How does a binder grip a surface where greasy side chains lie beside flexible, positively charged ones? This site on the bacterial RQC P-site tRNA stabilizing factor poses that problem, with a helix bearing valine and methionine flanked by loops rich in basic and polar residues.

Target sequence: MRLDKFLKVSRLIKRRTVANTVSEMGRVLVNGNPAKPAKQLKIGDVIEIEYSNRVEKVEVIVIPTGNVSVQEASNLYKVL

Starting nanobody: QVQLVESGGGSVQAGGSLRLSCAASGRNFGDYSMAWFRQAPGKERENVAVIIVFIGIAYYAESVKGRFTISRDNAKNTVYLQMNSLKPEDTAVYYCAATKSPTNPDPEPSEVDYWGQGTQVTVSS

Predicted structure:
Amino acid sequence: MRLDKFLKVSRLIKRRTVANTVSEMGRVLVNGNPAKPAKQLKIGDVIEIEYSNRVEKVEVIVIPTGNVSVQEASNLYKVL
Amino acid sequence: QVQLVESGGGSVQAGGSLRLSCAASGRNFGDYSMAWFRQAPGKERENVAVIIVFIGIAYYAESVKGRFTISRDNAKNTVYLQMNSLKPEDTAVYYCAATKSPTNPDPEPSEVDYWGQGTQVTVSS
Repeated sequence: MRLDKFLKVSRLIKRRTVANTVSEMGRVLVNGNPAKPAKQLKIGDVIEIEYSNRVEKVEVIVIPTGNVSVQEASNLYKVL
Repeated sequence: QVQLVESGGGSVQAGGSLRLSCAASGRNFGDYSMAWFRQAPGKERENVAVIIVFIGIAYYAESVKGRFTISRDNAKNTVYLQMNSLKPEDTAVYYCAATKSPTNPDPEPSEVDYWGQGTQVTVSS
């Protein structure tokens, strides 16, 4: 699954276009490296989102194959 | 935690311009989506413009694209709305808003965490 799609479906970033922009600006790291929006994620990948005053760090637990409900979105990752 | 104070409202003739300011108090200004909403008489409050502060990217309602510009001054913790080519239908109370979701480009009113008190904008024909 693309990084920008995962960020959207997990609700880490609510809109895919915003996830794309934030990633293009180098604000999203995958396994310690800045990642493009098209980066293919796998289970166990570590994502960091660099805000102004904090970093949100998560591990990918599930790569979904279908629709994800709001209640299920946080189950796709583990907060580190 | 965050207090929002709007200024710059007033009356102007159609075709005119106004600049609204929103001074934000509190910590972590860069971790919000900042927005302007407006409410015309008899209408629901609607989102007009949003800035995602930490990346400086702006989003606009279709009705104001090309006429309104949202901007920020991080040193002053202030957000601006430059309103050009004003029309009578822009007449409303304008509210500054902040959301704790730093990446939301189109917050609904229910997603807003902090509201300002509002400033009146009146555009006469």

All structures and binding outcomes here come from computed interfaces, not measurements. Numbering is sequential along each chain, with no antibody scheme. Each mutant is made from, and compared with, the baseline: the best design so far.

## F54L

Binder Phe54, in CDR2, rests against target Val22, Arg27 and Tyr51, and its backbone hydrogen-bonds to Arg27. Would you keep the F54L mutant or drop it?

Prediction: Drop it; modelled binding suffers. No reliable pose emerges, perhaps because leucine cannot replace the ring's broad, flat surface.

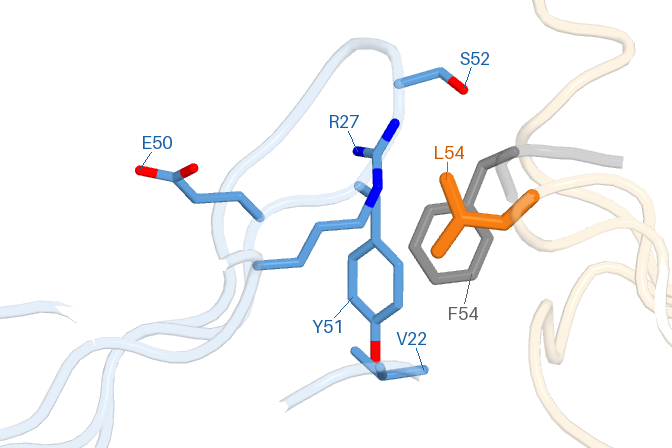
F54L beside target Val22, Arg27 and Tyr51, with the old side chain gray, the new one orange and target residues blue. The close-ups each come from a single predicted structure, whose polar contacts are dashed; the text follows the consensus of the predictions, so the two can differ.

## T103V

Binder Thr103, in CDR3, touches target Ile13 and Val18. Could T103V weaken the predicted interaction?

Prediction: Yes, it likely does, and the binder's placement becomes uncertain. Valine has nearly the same shape, so the hydroxyl may matter, though the contacts do not show how.

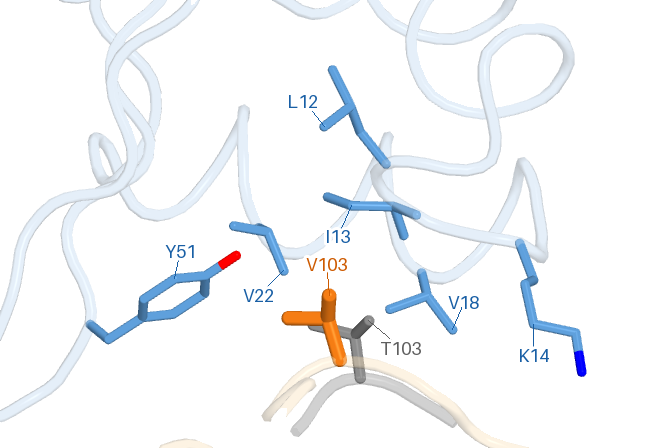
T103V near target Ile13 and Val18.

## E111P

Binder Glu111, in CDR3, forms a salt bridge with target Lys14. Is E111P predicted to bind more strongly?

Prediction: No, it appears far weaker, with no dependable pose. Proline removes the charge and may also distort the loop.

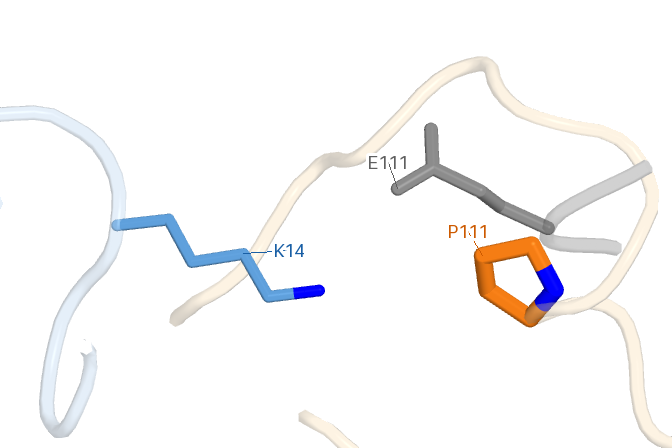
E111P near target Lys14.

## Y59R

Binder Tyr59, in CDR2, grazes target Val18. Before Y59R goes on the order sheet, is it expected to hurt binding?

Prediction: Yes, computed binding suffers. Arginine lands near target Arg15, suggesting repulsion. Binder Ile55 and Ile57 gain contacts with target Val22 and Thr21 respectively, but binder Phe54 loses its hydrogen bond.

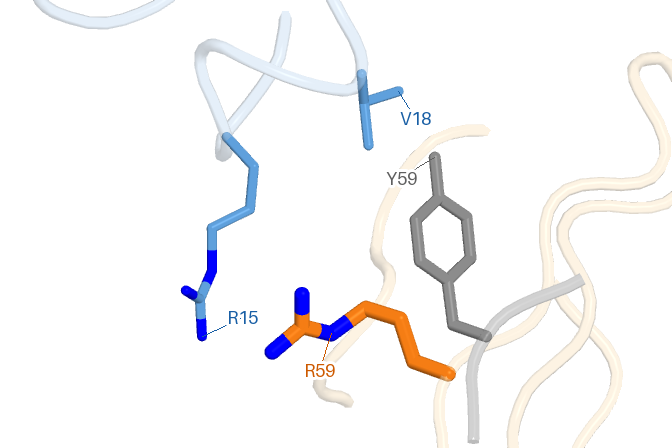
Y59R beside target Arg15 and Val18.

## D31V

Binder Asp31, in CDR1, hydrogen-bonds to the backbone of target Ser52 and Asn53 and leans on Asn53. Is D31V modelled as a stronger binder than the baseline, or a weaker one?

Prediction: A far weaker one, without a settled pose. The likely reason is that valine's side chain cannot form those hydrogen bonds.

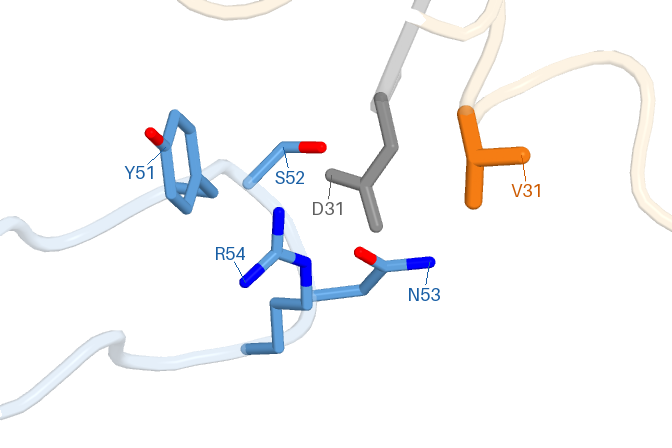
D31V near target Ser52 and Asn53.

## P105D

Binder Pro105, in CDR3, lies against target Arg15 and Val18. Gain, loss or no change from P105D?

Prediction: A gain in modelled binding, and P105D joins the baseline. Aspartate keeps both contacts and adds a salt bridge to Arg15, while binder Asn104 gains a hydrogen bond to target Lys14. A negative charge plausibly suits this basic loop.

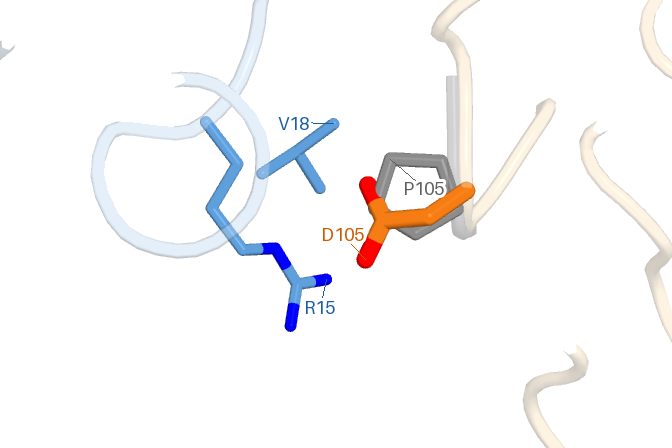
P105D beside target Arg15 and Val18.

## P102E

Binder Pro102, in CDR3, sits against target Tyr51. Would you keep the P102E mutant or drop it?

Prediction: Drop it; expected binding falls sharply, and no credible pose remains. Glutamate probably lacks the rigid, nonpolar ring that suits the tyrosine.

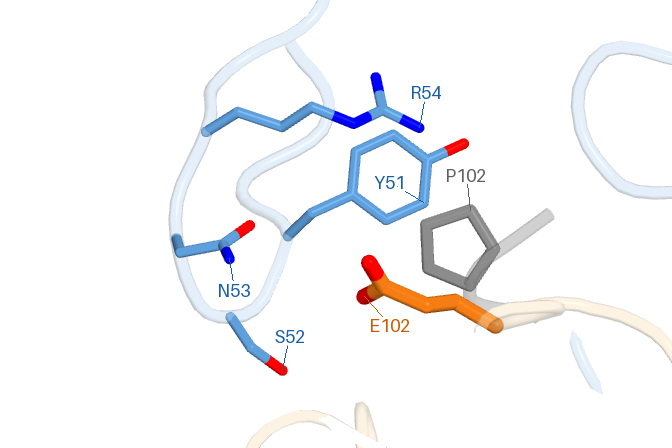
P102E near target Tyr51 and Arg54.

## N104D

Binder Asn104, in CDR3, hydrogen-bonds to target Lys14. Could N104D weaken the predicted interaction?

Prediction: Yes, it likely does, even though aspartate forms a salt bridge with Lys14. The contacts do not explain this, but crowding another acid beside binder Asp105 and Asp106 may be costly.

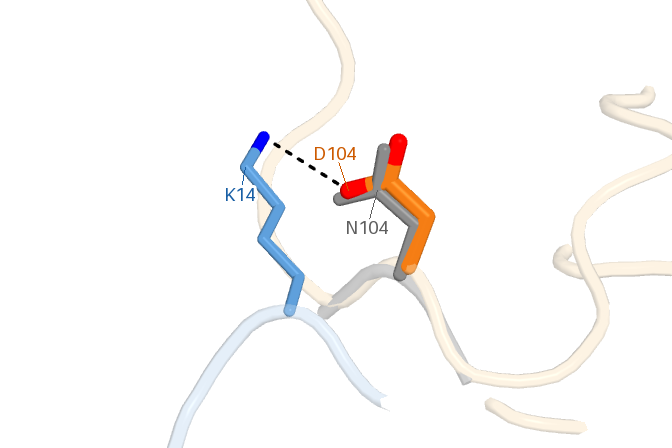
N104D beside target Lys14.

## F54Y

Binder Phe54 now touches target Val22, Arg27, Tyr51 and Ser52, with its backbone bonded to Arg27. Is F54Y predicted to bind more strongly?

Prediction: No, it appears weaker. Tyrosine loses the Val22 contact and the hydrogen bond. Binder Gly30 also loses its backbone bond to target Ser52, and binder Thr103 leaves target Ile13. Accommodating the hydroxyl may shift the binder.

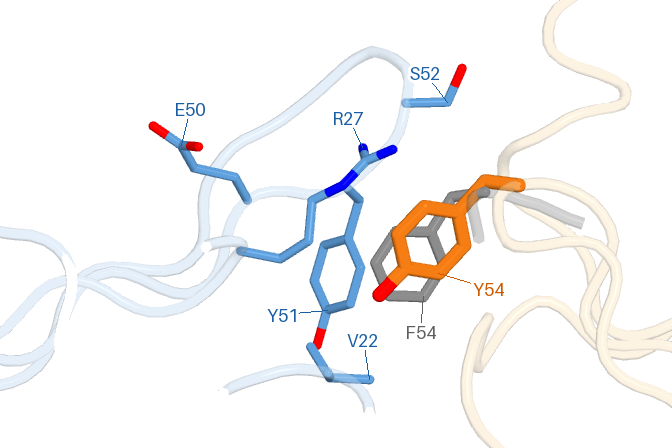
F54Y among target Val22, Arg27, Tyr51 and Ser52.

## F54W

Binder Phe54 nestles among target Val22, Arg27, Tyr51 and Ser52. Before ordering F54W, should you expect it to hurt binding?

Prediction: Yes, modelled binding suffers badly, and the pose becomes unreliable. Tryptophan is probably too bulky. Together with leucine and tyrosine, it suggests a niche closely fitted to phenylalanine.

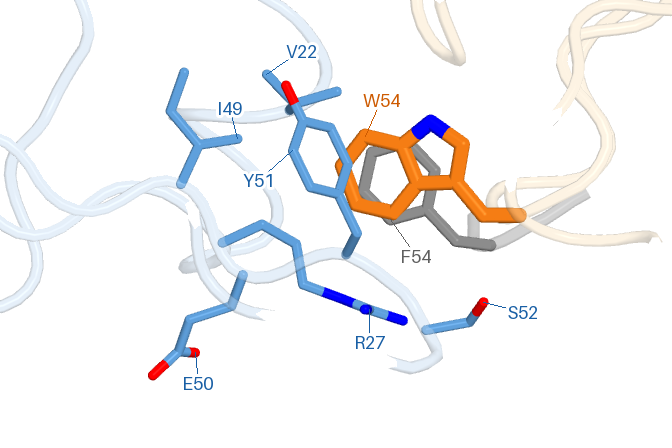
F54W among target Val22, Arg27 and Tyr51.

## D31T

Binder Asp31 holds the target backbone at Ser52 and Asn53. Which better describes D31T: a stronger predicted binder than the baseline, or a weaker one?

Prediction: A weaker one. Threonine only brushes Asn53, so its hydroxyl seems a poor substitute for the carboxylate.

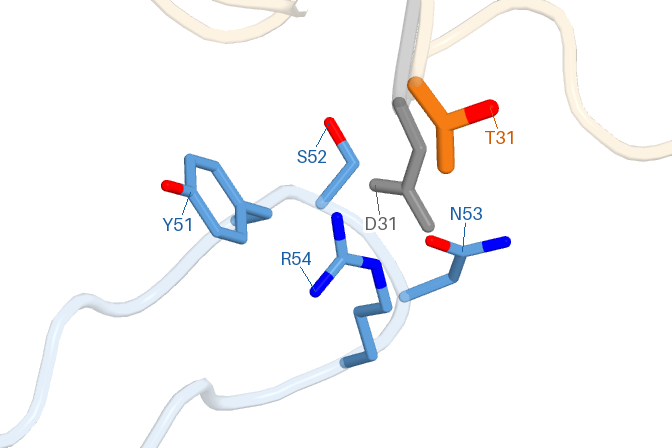
D31T near target Ser52 and Asn53.

## D106N

Binder Asp106, in CDR3, makes a salt bridge with target Arg15 and a backbone hydrogen bond to target Lys14. Gain, loss or no change from D106N?

Prediction: Essentially no change, so the baseline stays. Asparagine keeps the backbone bond but loses the salt bridge, which may be dispensable because binder Asp105 also pairs with Arg15.

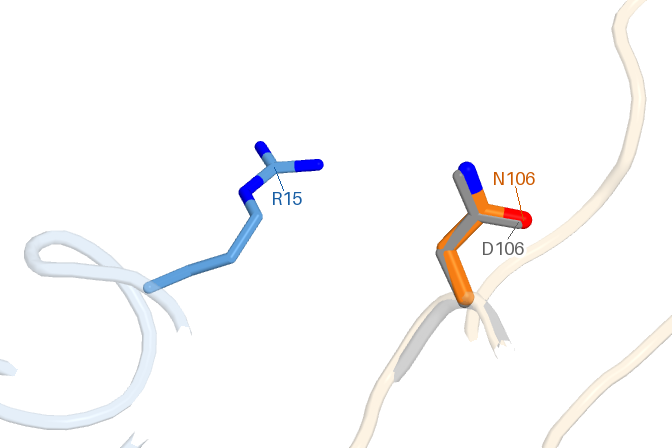
D106N beside target Arg15.

## N104S

Binder Asn104 reaches target Lys14 with a hydrogen bond. Would you keep the N104S mutant or drop it?

Prediction: Drop it; computed binding is far weaker. Serine finds no lasting contact, and binder Gly30 and Asp106 lose their backbone bonds to the target. Given the N104D result, this position seems to need both reach and neutrality.

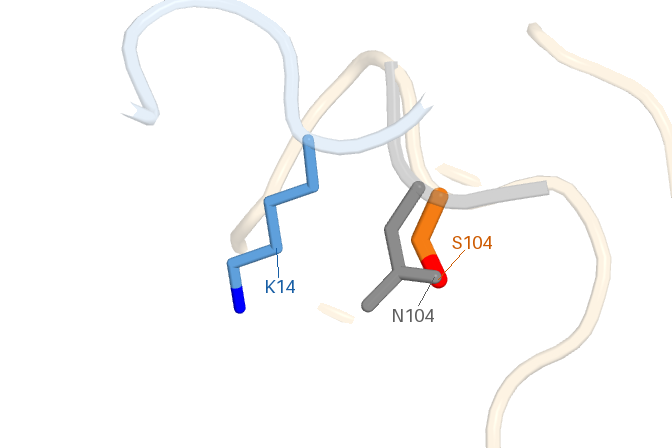
N104S near target Lys14.

## P102W

Binder Pro102 presses on target Tyr51. Could P102W weaken the predicted interaction?

Prediction: Yes, it likely weakens it greatly, leaving no trustworthy pose. Since glutamate fares similarly, proline's compact shape or its restraint of the loop probably matters.

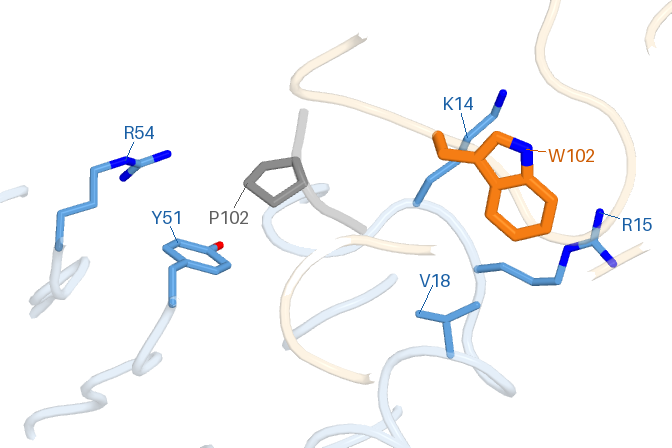
P102W laid onto the baseline's pose, near target Val18, Tyr51 and Arg54.

## D31P

Binder Asp31 bonds to the backbone of target Ser52 and Asn53. Is D31P predicted to bind more strongly?

Prediction: No, it appears weaker. Proline contacts target Tyr51, Asn53 and Arg54, but the hydrogen bonds vanish, as does the one from binder Gly30. Packing apparently cannot replace aspartate's polar grip.

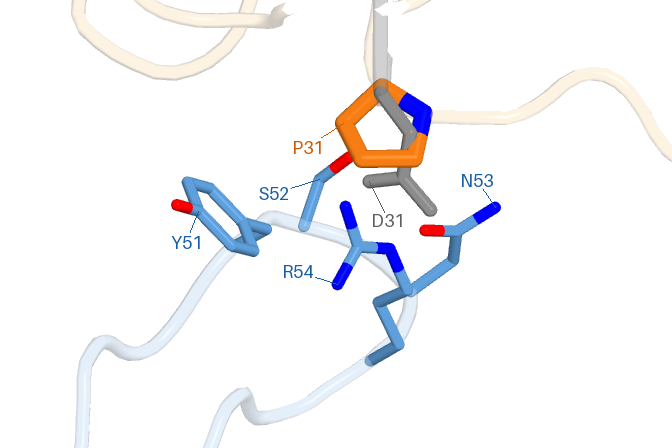
D31P near target Tyr51, Asn53 and Arg54.

## G30D

Binder Gly30, in CDR1, hydrogen-bonds through its backbone to target Ser52. Before G30D goes on the order sheet, is it expected to hurt binding?

Prediction: No, it should help, and G30D joins the baseline. Aspartate only skims target Ser52 and Asn53. Binder Asp31 shifts its packing from Asn53 to Ser52, binder Tyr59 replaces binder Ile52 against target Val18, and binder Asp106 loses its salt bridge. The interface may settle into a better fit, but no single contact explains the gain.

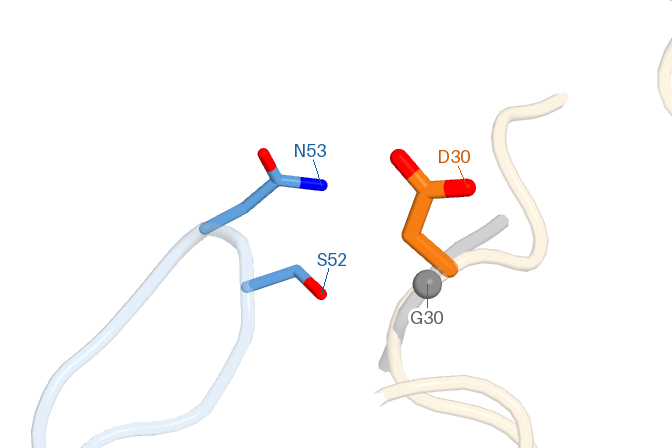
G30D near target Ser52 and Asn53.

## I52L

Binder Ile52, in CDR2, now has no consistent target contact. Is I52L modelled as a stronger binder than the baseline, or a weaker one?

Prediction: A stronger one, and I52L is carried forward. Leucine just grazes target Val18, while binder Ile55 gains contact with target Arg27. The benefit may be indirect, with the altered branching adjusting CDR2.

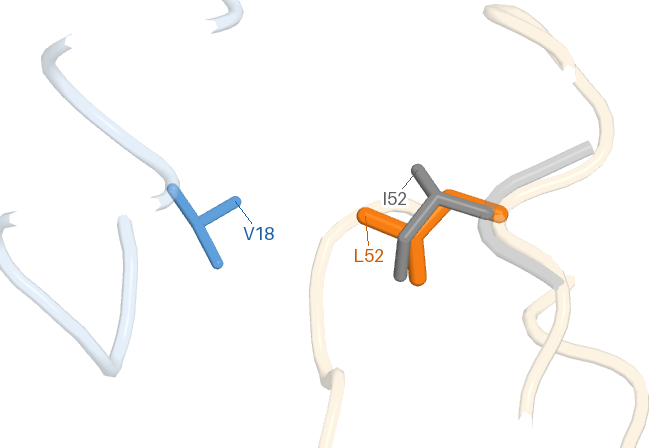
I52L near target Val18.

## What this target wants

The best design carries the substitutions G30D, I52L and P105D. Its interface is modelled with confidence, and its predicted binding is far better than the starting nanobody's.

Final sequence: QVQLVESGGGSVQAGGSLRLSCAASGRNFDDYSMAWFRQAPGKERENVAVILVFIGIAYYAESVKGRFTISRDNAKNTVYLQMNSLKPEDTAVYYCAATKSPTNDDPEPSEVDYWGQGTQVTVSS

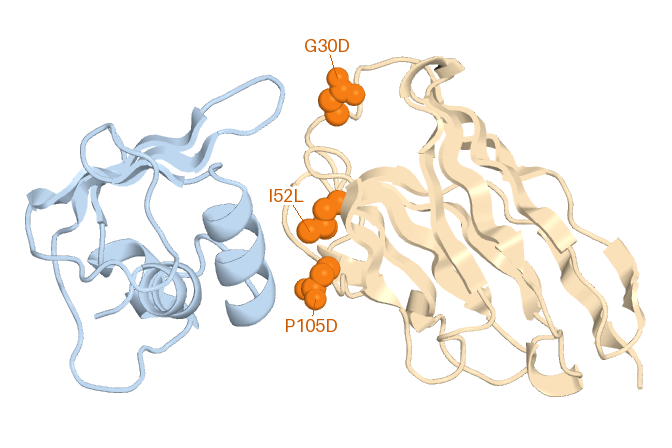
The final complex, with the target pale blue, the binder pale orange and the substituted side chains as orange spheres.

The predictions favor a closely fitted nonpolar core: binder Phe54 against target Val22, Arg27 and Tyr51, compact Pro102 against target Tyr51, and Thr103 against target Ile13 and Val18. Binder Ile55 and Tyr59 add packing, and leucine is preferred to isoleucine at binder position 52.

Around that core, they favor specific polar partners. Binder Asp31 grips the target backbone at Ser52 and Asn53, with Asp30 beside it, while the binder's neutral Asn104 and acidic Glu111 engage target Lys14. Binder Asp105 suits the surface at target Arg15 and Val18, although its salt bridge does not persist in the final model. The charge at binder position 106 appears optional.

They disfavor resizing Phe54, replacing Asp31 or Pro102, valine at 103, proline at 111, and a positive charge near target Arg15. Even against this basic surface, an added acid is predicted to help only in certain places: at binder positions 30 and 105, but not at 102 or 104.